Interviewer: The target is a PqqD family protein from Streptococcaceae, possibly a single domain of it: MFNKESKTRLKIIKQDNGAIVFDKDQGIYFQTNEVGVKILELLSKNKNEEDIVSTISDAYSIETDVAKQDVKDFIQSLKKGGI

The starting design is a minibinder of 93 residues: SLISIEEAKELIEKVRAVPVERFESVKTNEDLMEVLGFTEEEFSKEILEDLVRIASNEPEFSKSDVNIAIYLLEFPEGDISGKELYKKFRALQ

Predicted starting complex, target first:
């Protein structure tokens, strides 16, 4: 589960249209796009998945079912990476 | 891009050339710059962020090169101590 402790563990390094996300504890990194950065921001503010989906759908004009799947996939990727 | 791919390679090579034990006594930015042979410009947030971007996106660089660049970026921000830096670099060998 992503939370405030996870936020202090993660280092976000800006790129032109996204970021590199570095896990300080595991020494691993991954790249993500602007949507992923926004999801991480919302997770760090303790927003639940439904609120995140609504925010992403509105902010990027993405159909809600599509946004729901995108958010689910992103969060699952974090869990699989031990984040 | 503030530095070239070749300049990025040179910076990483400078870090790898340092006997890892020398990092253990590093306490200040000046200590680390002296150990590495980096200028103040090369040790700036802007240049180190560019180093991370280049190392993460160019095929010439390994994953450990990316980790090196990230740890260098963390040190002046106070996110990692010299002792922690030593431990991280030792683990990469």
């Amino acid at each position: 589960m992503f939370n405030k402790e996870s936020k202090t563990r993660l280092k976000i390094i800006k790129q032109d249209n996204g970021a590199i996300v570095f896990d300080k504890d595991q020494g691993i990194y991954f790249q993500t796009n602007e949507v992923g950065v926004k999801i991480l921001e919302l997770l760090s503010k303790n927003k639940n998945e439904e609120d995140i989906v609504s925010t992403i759908s509105d902010a990027y004009s993405i159909e809600t079912d599509v946004a729901k799947q995108d958010v689910k996939d992103f969060i699952q990727s974090l869990k699989k990476g031990g984040i | 891009s503030l530095i070239s791919i070749e300049e990025a390679k040179e910076l990483i090579e400078k870090v790898r050339a340092v006997p890892v034990e020398r990092f253990e006594s590093v306490k200040t930015n000046e200590d680390l710059m002296e150990v590495l042979g980096f200028t103040e410009e090369e040790f700036s947030k802007e240049i180190l962020e560019d180093l991370v971007r280049i190392a993460s996106n160019e095929p010439e660089f390994s994953k450990s090169d990316v980790n090196i660049a990230i740890y260098l970026l963390e040190f002046p921000e106070g996110d990692i101590s010299g002792k922690e830096l030593y431990k991280k670099f030792r683990a990469l060998q």

What does the site look like?

Designer: It lies mostly on strands, where the target offers hydrophobic and aromatic side chains at I13, I20, F22, I28 and Y29, along with K11, K14, G27 and Q31. Its Q15 and K24 sit in loops. All structures and effects here come from computation, and none from experiment.

Interviewer: What does E74A do, in the binder's helix 5?

Designer: It makes no appreciable difference in silico. The binder has no reliable placement on the target with either glutamate or alanine, so there are no contacts to compare. The starting design remains the running best.

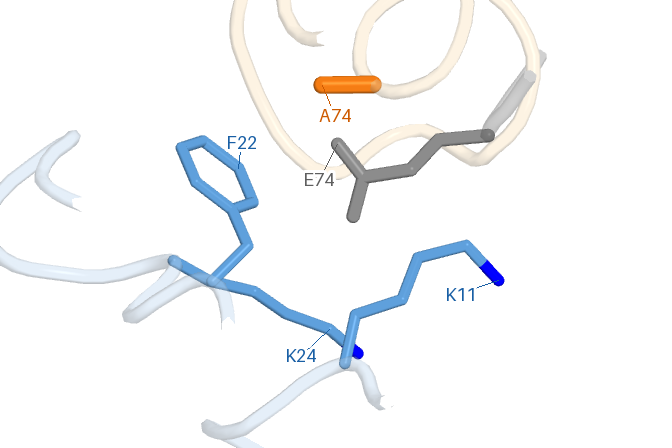
Binder edit E74A is shown with target K11, F22 and K24, with the old side chain gray, the new one orange and target residues blue. Here and below, any dashes link polar atoms that lie close in one sampled model; only those that persist from model to model count as bonds in the text.

Interviewer: What about I70L, in the same helix?

Designer: That is a large predicted gain, and it becomes the running best. The binder now takes a definite position, with L70 against target I13, I20, F22 and Y29. Leucine branches farther from the backbone than isoleucine and generally suits a helix better, which may help this particular design settle onto the hydrophobic patch.

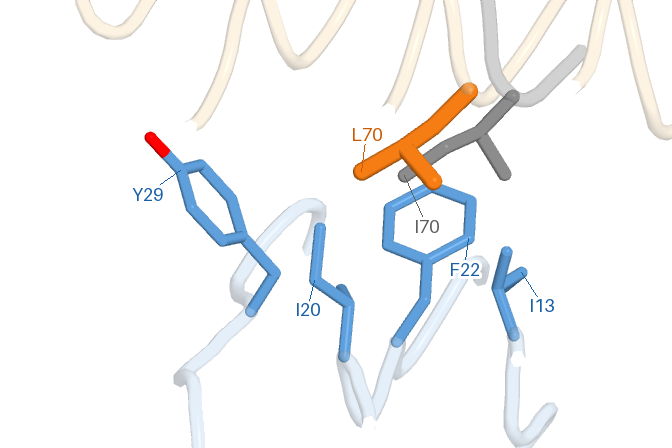
Binder edit I70L is shown with target I13, I20, F22 and Y29.

Interviewer: With L70 in place, how does V66I fare?

Designer: It underperforms in silico. Either side chain, one turn along helix 5, rests on target Y29. Binder Y71 gains a hydrogen bond to the backbone of target G27, while binder N57 loses one to target Q31. The extra carbon may shift how the binder sits, and valine stays.

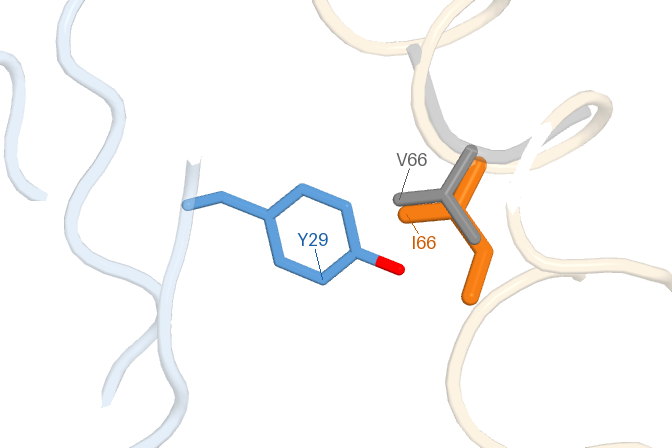
Binder edit V66I is shown with target Y29.

Interviewer: And V66K?

Designer: Predicted affinity decreases sharply. Valine lies against target Y29, whereas with lysine the binder can no longer be placed with confidence. Taken with the isoleucine result, this suggests that the position suits a small, nonpolar side chain.

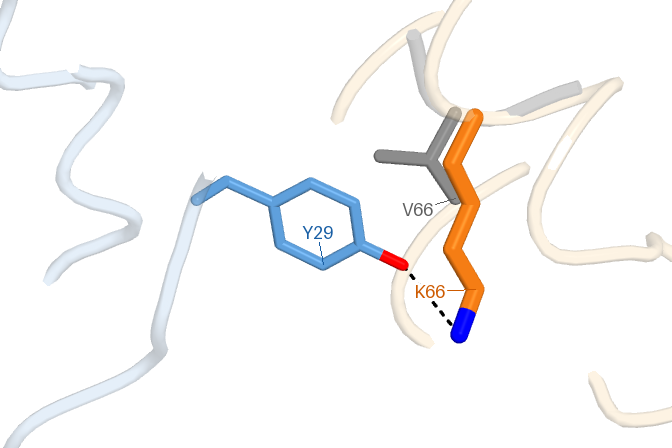
Binder edit V66K is shown with target Y29.

Interviewer: What happens with S56A, in helix 4?

Designer: It is predicted to stabilize the complex, so the running best is now S56A/I70L. Serine only grazes target Q15, I20 and Q31, while alanine sits against I20. Binder E49 gains contact with target I13, and binder R53 gains a hydrogen bond to the backbone of target K14. In exchange, binder N57 loses its bond to target Q31, and binder L70 leaves target I20. Alanine favors helices and probably suits a hydrophobic neighbor better than a hydroxyl does.

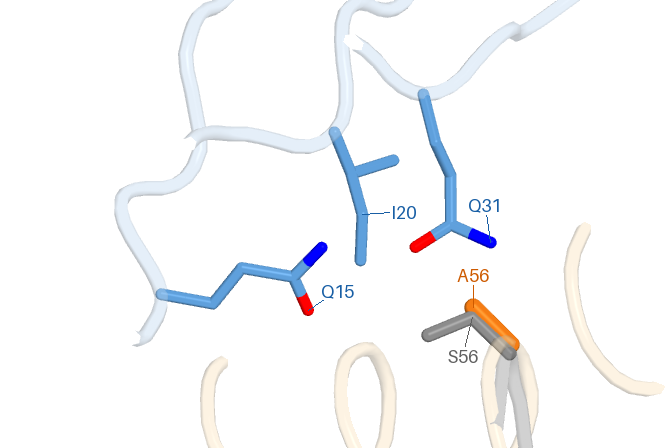
Binder edit S56A is shown with target Q15, I20 and Q31.

Interviewer: How does R53Y compare, a turn away?

Designer: It is a predicted loss. Tyrosine keeps arginine's contact with target Q15 but lacks its hydrogen bond to the K14 backbone. Binder E49 and A56 come away from target I13 and I20, respectively, and binder N57 switches its hydrogen bond from target Q15 to Q31. Arginine's long reach to the backbone may help hold helix 4 in place.

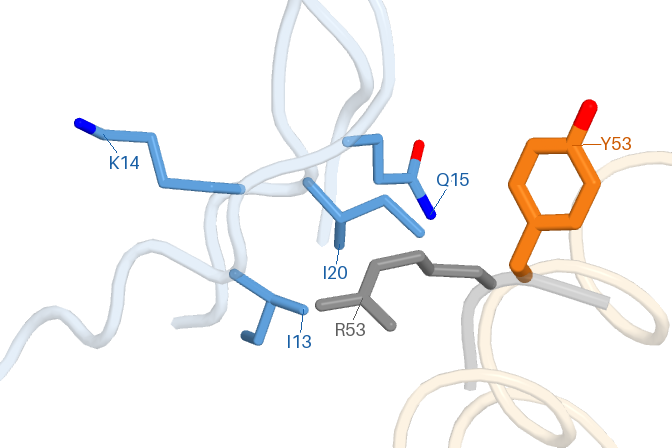
Binder edit R53Y is shown with target I13, K14, Q15 and I20.

Interviewer: What does L70F do?

Designer: Predicted affinity is essentially unchanged, so leucine stays. In the running best, leucine touches target I13, F22 and Y29. Phenylalanine keeps the first two and trades Y29 for K11 and I20. Meanwhile binder L73 loses target I13, and binder E74 moves from target F22 to K24. The patch seems to accommodate the ring by rearranging contacts, with no net benefit.

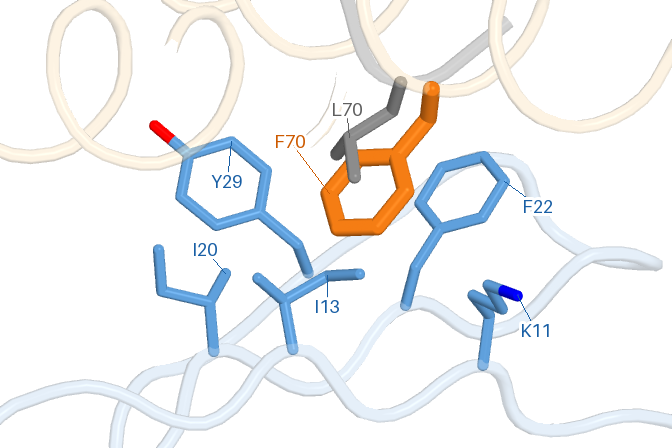
Binder edit L70F is shown with target K11, I13, I20, F22 and Y29.

Interviewer: And Y71Q, next door in helix 5?

Designer: The design comes out about level in silico, and the edit is not carried forward. Tyrosine leans on target F22, which glutamine hardly reaches. That aromatic contact appears to contribute little.

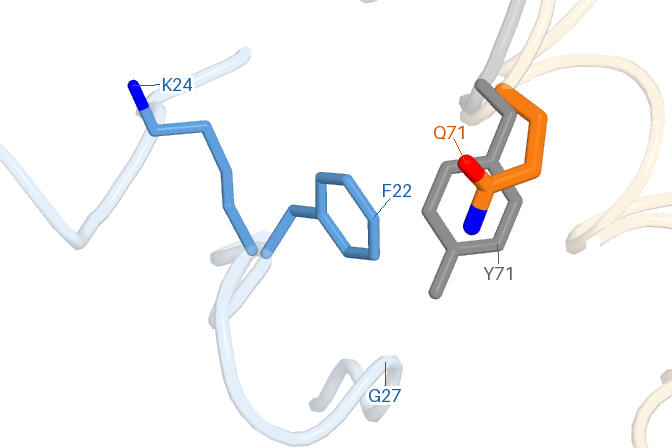
Binder edit Y71Q is shown with target F22, K24 and G27.

Interviewer: What about K63D, earlier in that helix?

Designer: It is expected to hurt. Lysine only brushes target Y29, whereas aspartate forms a hydrogen bond to it, and binder E74 picks up contact with target K24. These contacts do not explain the loss, so an added hydrogen bond is no guarantee of a better prediction.

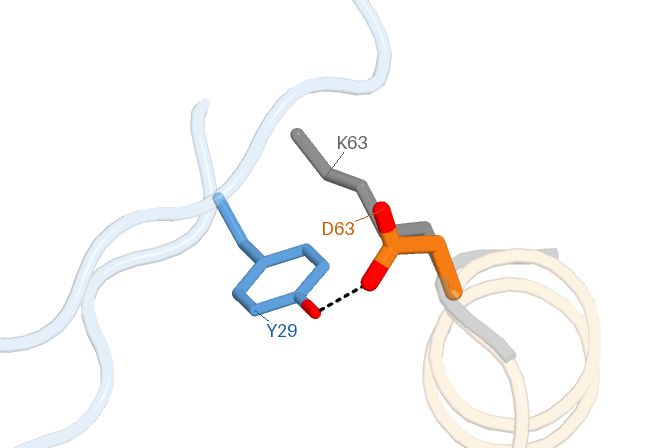
Binder edit K63D is shown with target Y29.

Interviewer: How does the pair Y71K/E77L fare, both in helix 5?

Designer: It underperforms the running best in silico. Position 71 gives up target F22 for a faint contact with G27. Position 77 loses its salt bridge to target K11, and leucine finds no lasting partner. Binder E49 pairs with that lysine instead, and binder V52 gains target I13. Losing the glutamate is a plausible cause, but neither edit appears alone, so the blame cannot be assigned.

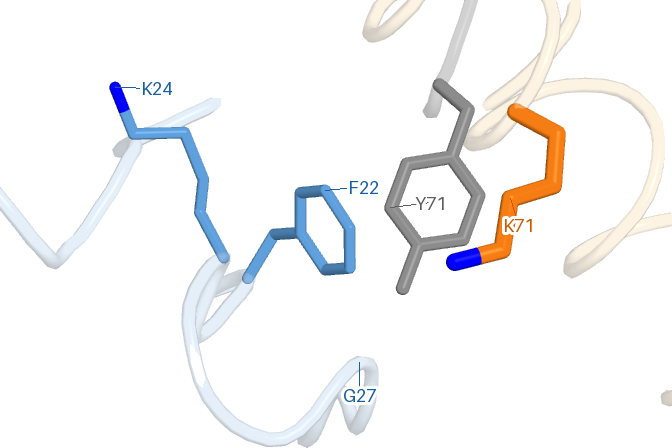
Binder edit Y71K is shown with target F22, K24 and G27.

Interviewer: And L70Y/Y71R?

Designer: Together they are predicted to destabilize the complex. Tyrosine at 70 keeps target F22 and reaches K11, but loses leucine's contacts with I13 and Y29. Arginine at 71 leaves target F22 and bonds to the K24 backbone. Binder V52 and R53 gain target I13 and I20, respectively, while binder E49 and E74 lose target I13 and F22. Since phenylalanine is tolerated at 70, the added hydroxyl may be unwelcome, though the arginine could equally be responsible.

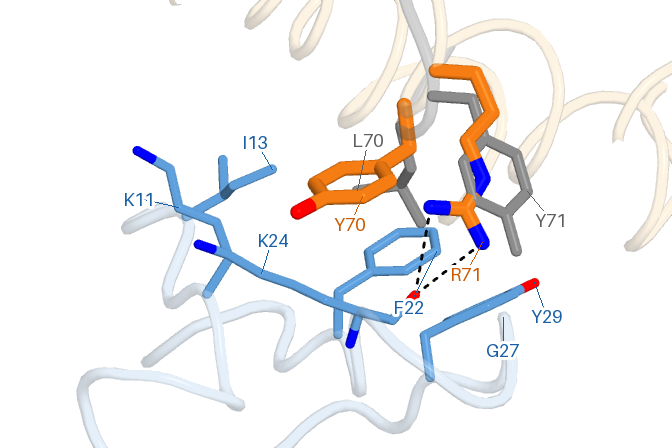
Binder edits L70Y/Y71R are shown with target K11, I13, F22, K24, G27 and Y29.

Interviewer: Back in helix 4, what does N57T do?

Designer: Predicted affinity decreases. Asparagine forms a hydrogen bond to target Q15, while threonine merely skims Q15 and Q31. Binder R53 also loses its contact with target Q15. Threonine's hydroxyl probably lies too close to the backbone to stand in for the amide.

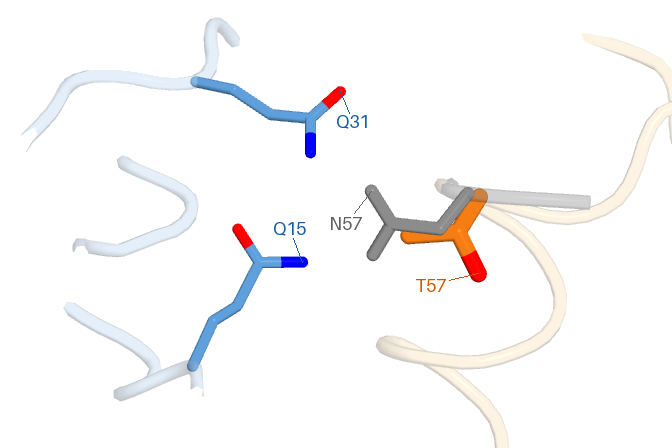
Binder edit N57T is shown with target Q15 and Q31.

Interviewer: What about R53Q?

Designer: The result is a predicted loss. Glutamine still touches target Q15, but its backbone hydrogen bond goes to D16 instead of K14. Binder N57 gains a bond to target Q31, and binder L70 regains target I20. As with tyrosine, however, binder E49 and A56 lose target I13 and I20. Both replacements suggest that arginine helps seat this helix along the strands.

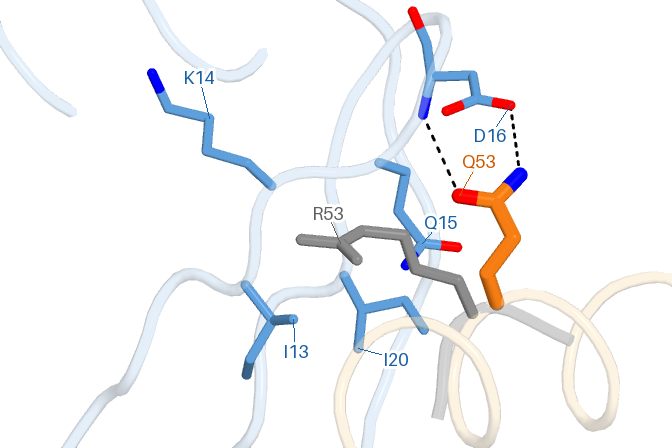
Binder edit R53Q is shown with target I13, K14, Q15, D16 and I20.

Interviewer: How does E74D compare?

Designer: It is neutral in silico, leaving S56A/I70L as the running best. Glutamate lies against target K11 and F22, whereas the shorter aspartate forms a salt bridge with K11 and touches K24. The new charge pair may simply offset the lost contact with the ring.

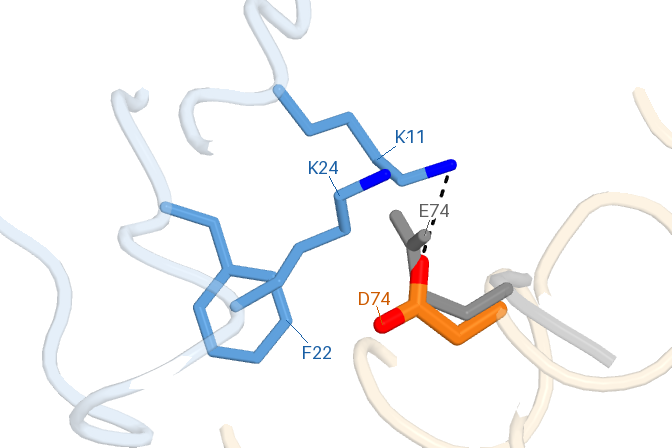
Binder edit E74D is shown with target K11, F22 and K24.

Interviewer: What happens with V52I/N67Y, in helices 4 and 5?

Designer: Predicted affinity increases, and this design becomes the running best. Valine at 52 touches target I20, while isoleucine spans I13 and I20. Asparagine at 67 scarcely meets target G27 and Y29, while tyrosine lies against I28 and Y29. Binder E49 also gains a salt bridge to target K11, and binder L73 loses target I13. Both larger side chains plausibly cover more hydrophobic surface, but their contributions cannot be separated.

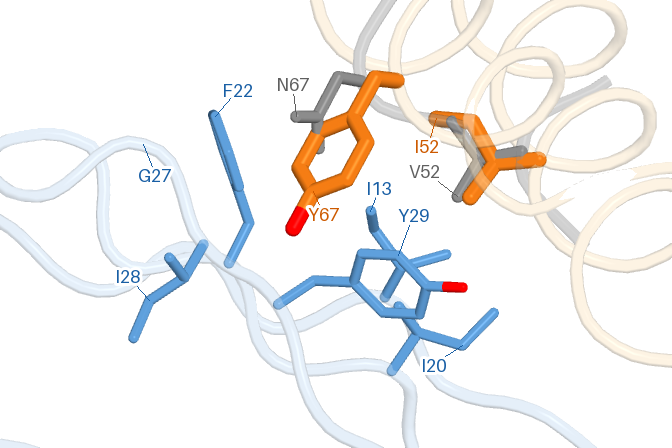
Binder edits V52I/N67Y are shown with target I13, I20, F22, G27, I28 and Y29.

Interviewer: And L70I, which restores the starting residue?

Designer: Predicted affinity holds about steady, and leucine stays. Both residues touch target F22 and Y29. Binder E49 loses its salt bridge to target K11, but the like charge of binder K45 is also no longer near that lysine. Leucine's large earlier advantage thus depends on context, perhaps because the intervening edits now help position the binder.

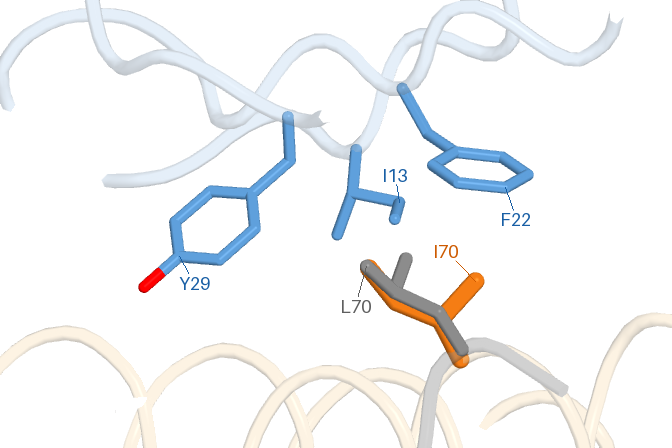
Binder edit L70I is shown with target I13, F22 and Y29.

Interviewer: Which design is best overall?

Designer: It is V52I/S56A/N67Y/I70L, which far outperforms the start in silico and has a confidently modelled interface. Its sequence is: SLISIEEAKELIEKVRAVPVERFESVKTNEDLMEVLGFTEEEFSKEILEDLIRIAANEPEFSKSDVYIALYLLEFPEGDISGKELYKKFRALQ

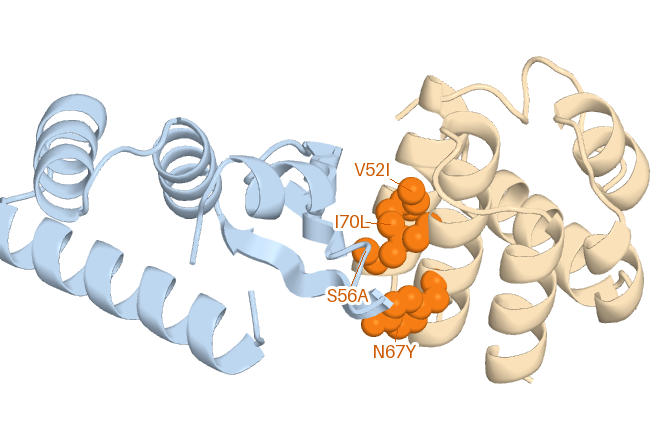
The whole final complex is shown with the target pale blue, the binder pale orange and the side chains that differ from the start as orange spheres.

Interviewer: What does this target want from a binder?

Designer: The predictions favor two helices laying nonpolar side chains across its strands. From helix 4, I52 covers target I13 and I20, and a small alanine at 56 meets I20. From helix 5, a compact V66 meets target Y29, and an aromatic Y67 covers I28 and Y29, though I52 and Y67 are supported only as a pair. Binder position 70 suits a hydrophobic residue against target F22. Leucine is the most consistent choice, with phenylalanine or isoleucine matching it in certain backgrounds.

Around that center, they favor polar partners: arginine at 53 reaching the backbone of target K14, and asparagine at 57 bonding to target Q15 and Q31. In the best model, binder E49 and E77 pair with target K11, and binder D79 with target K24, although no edit isolates those salt bridges. Binder positions 71 and 74 are more forgiving, accepting glutamine and aspartate, respectively.

The predictions argue against a larger or charged residue at binder position 66, tyrosine or glutamine at 53, threonine at 57, aspartate at 63, and the pairs Y71K/E77L and L70Y/Y71R.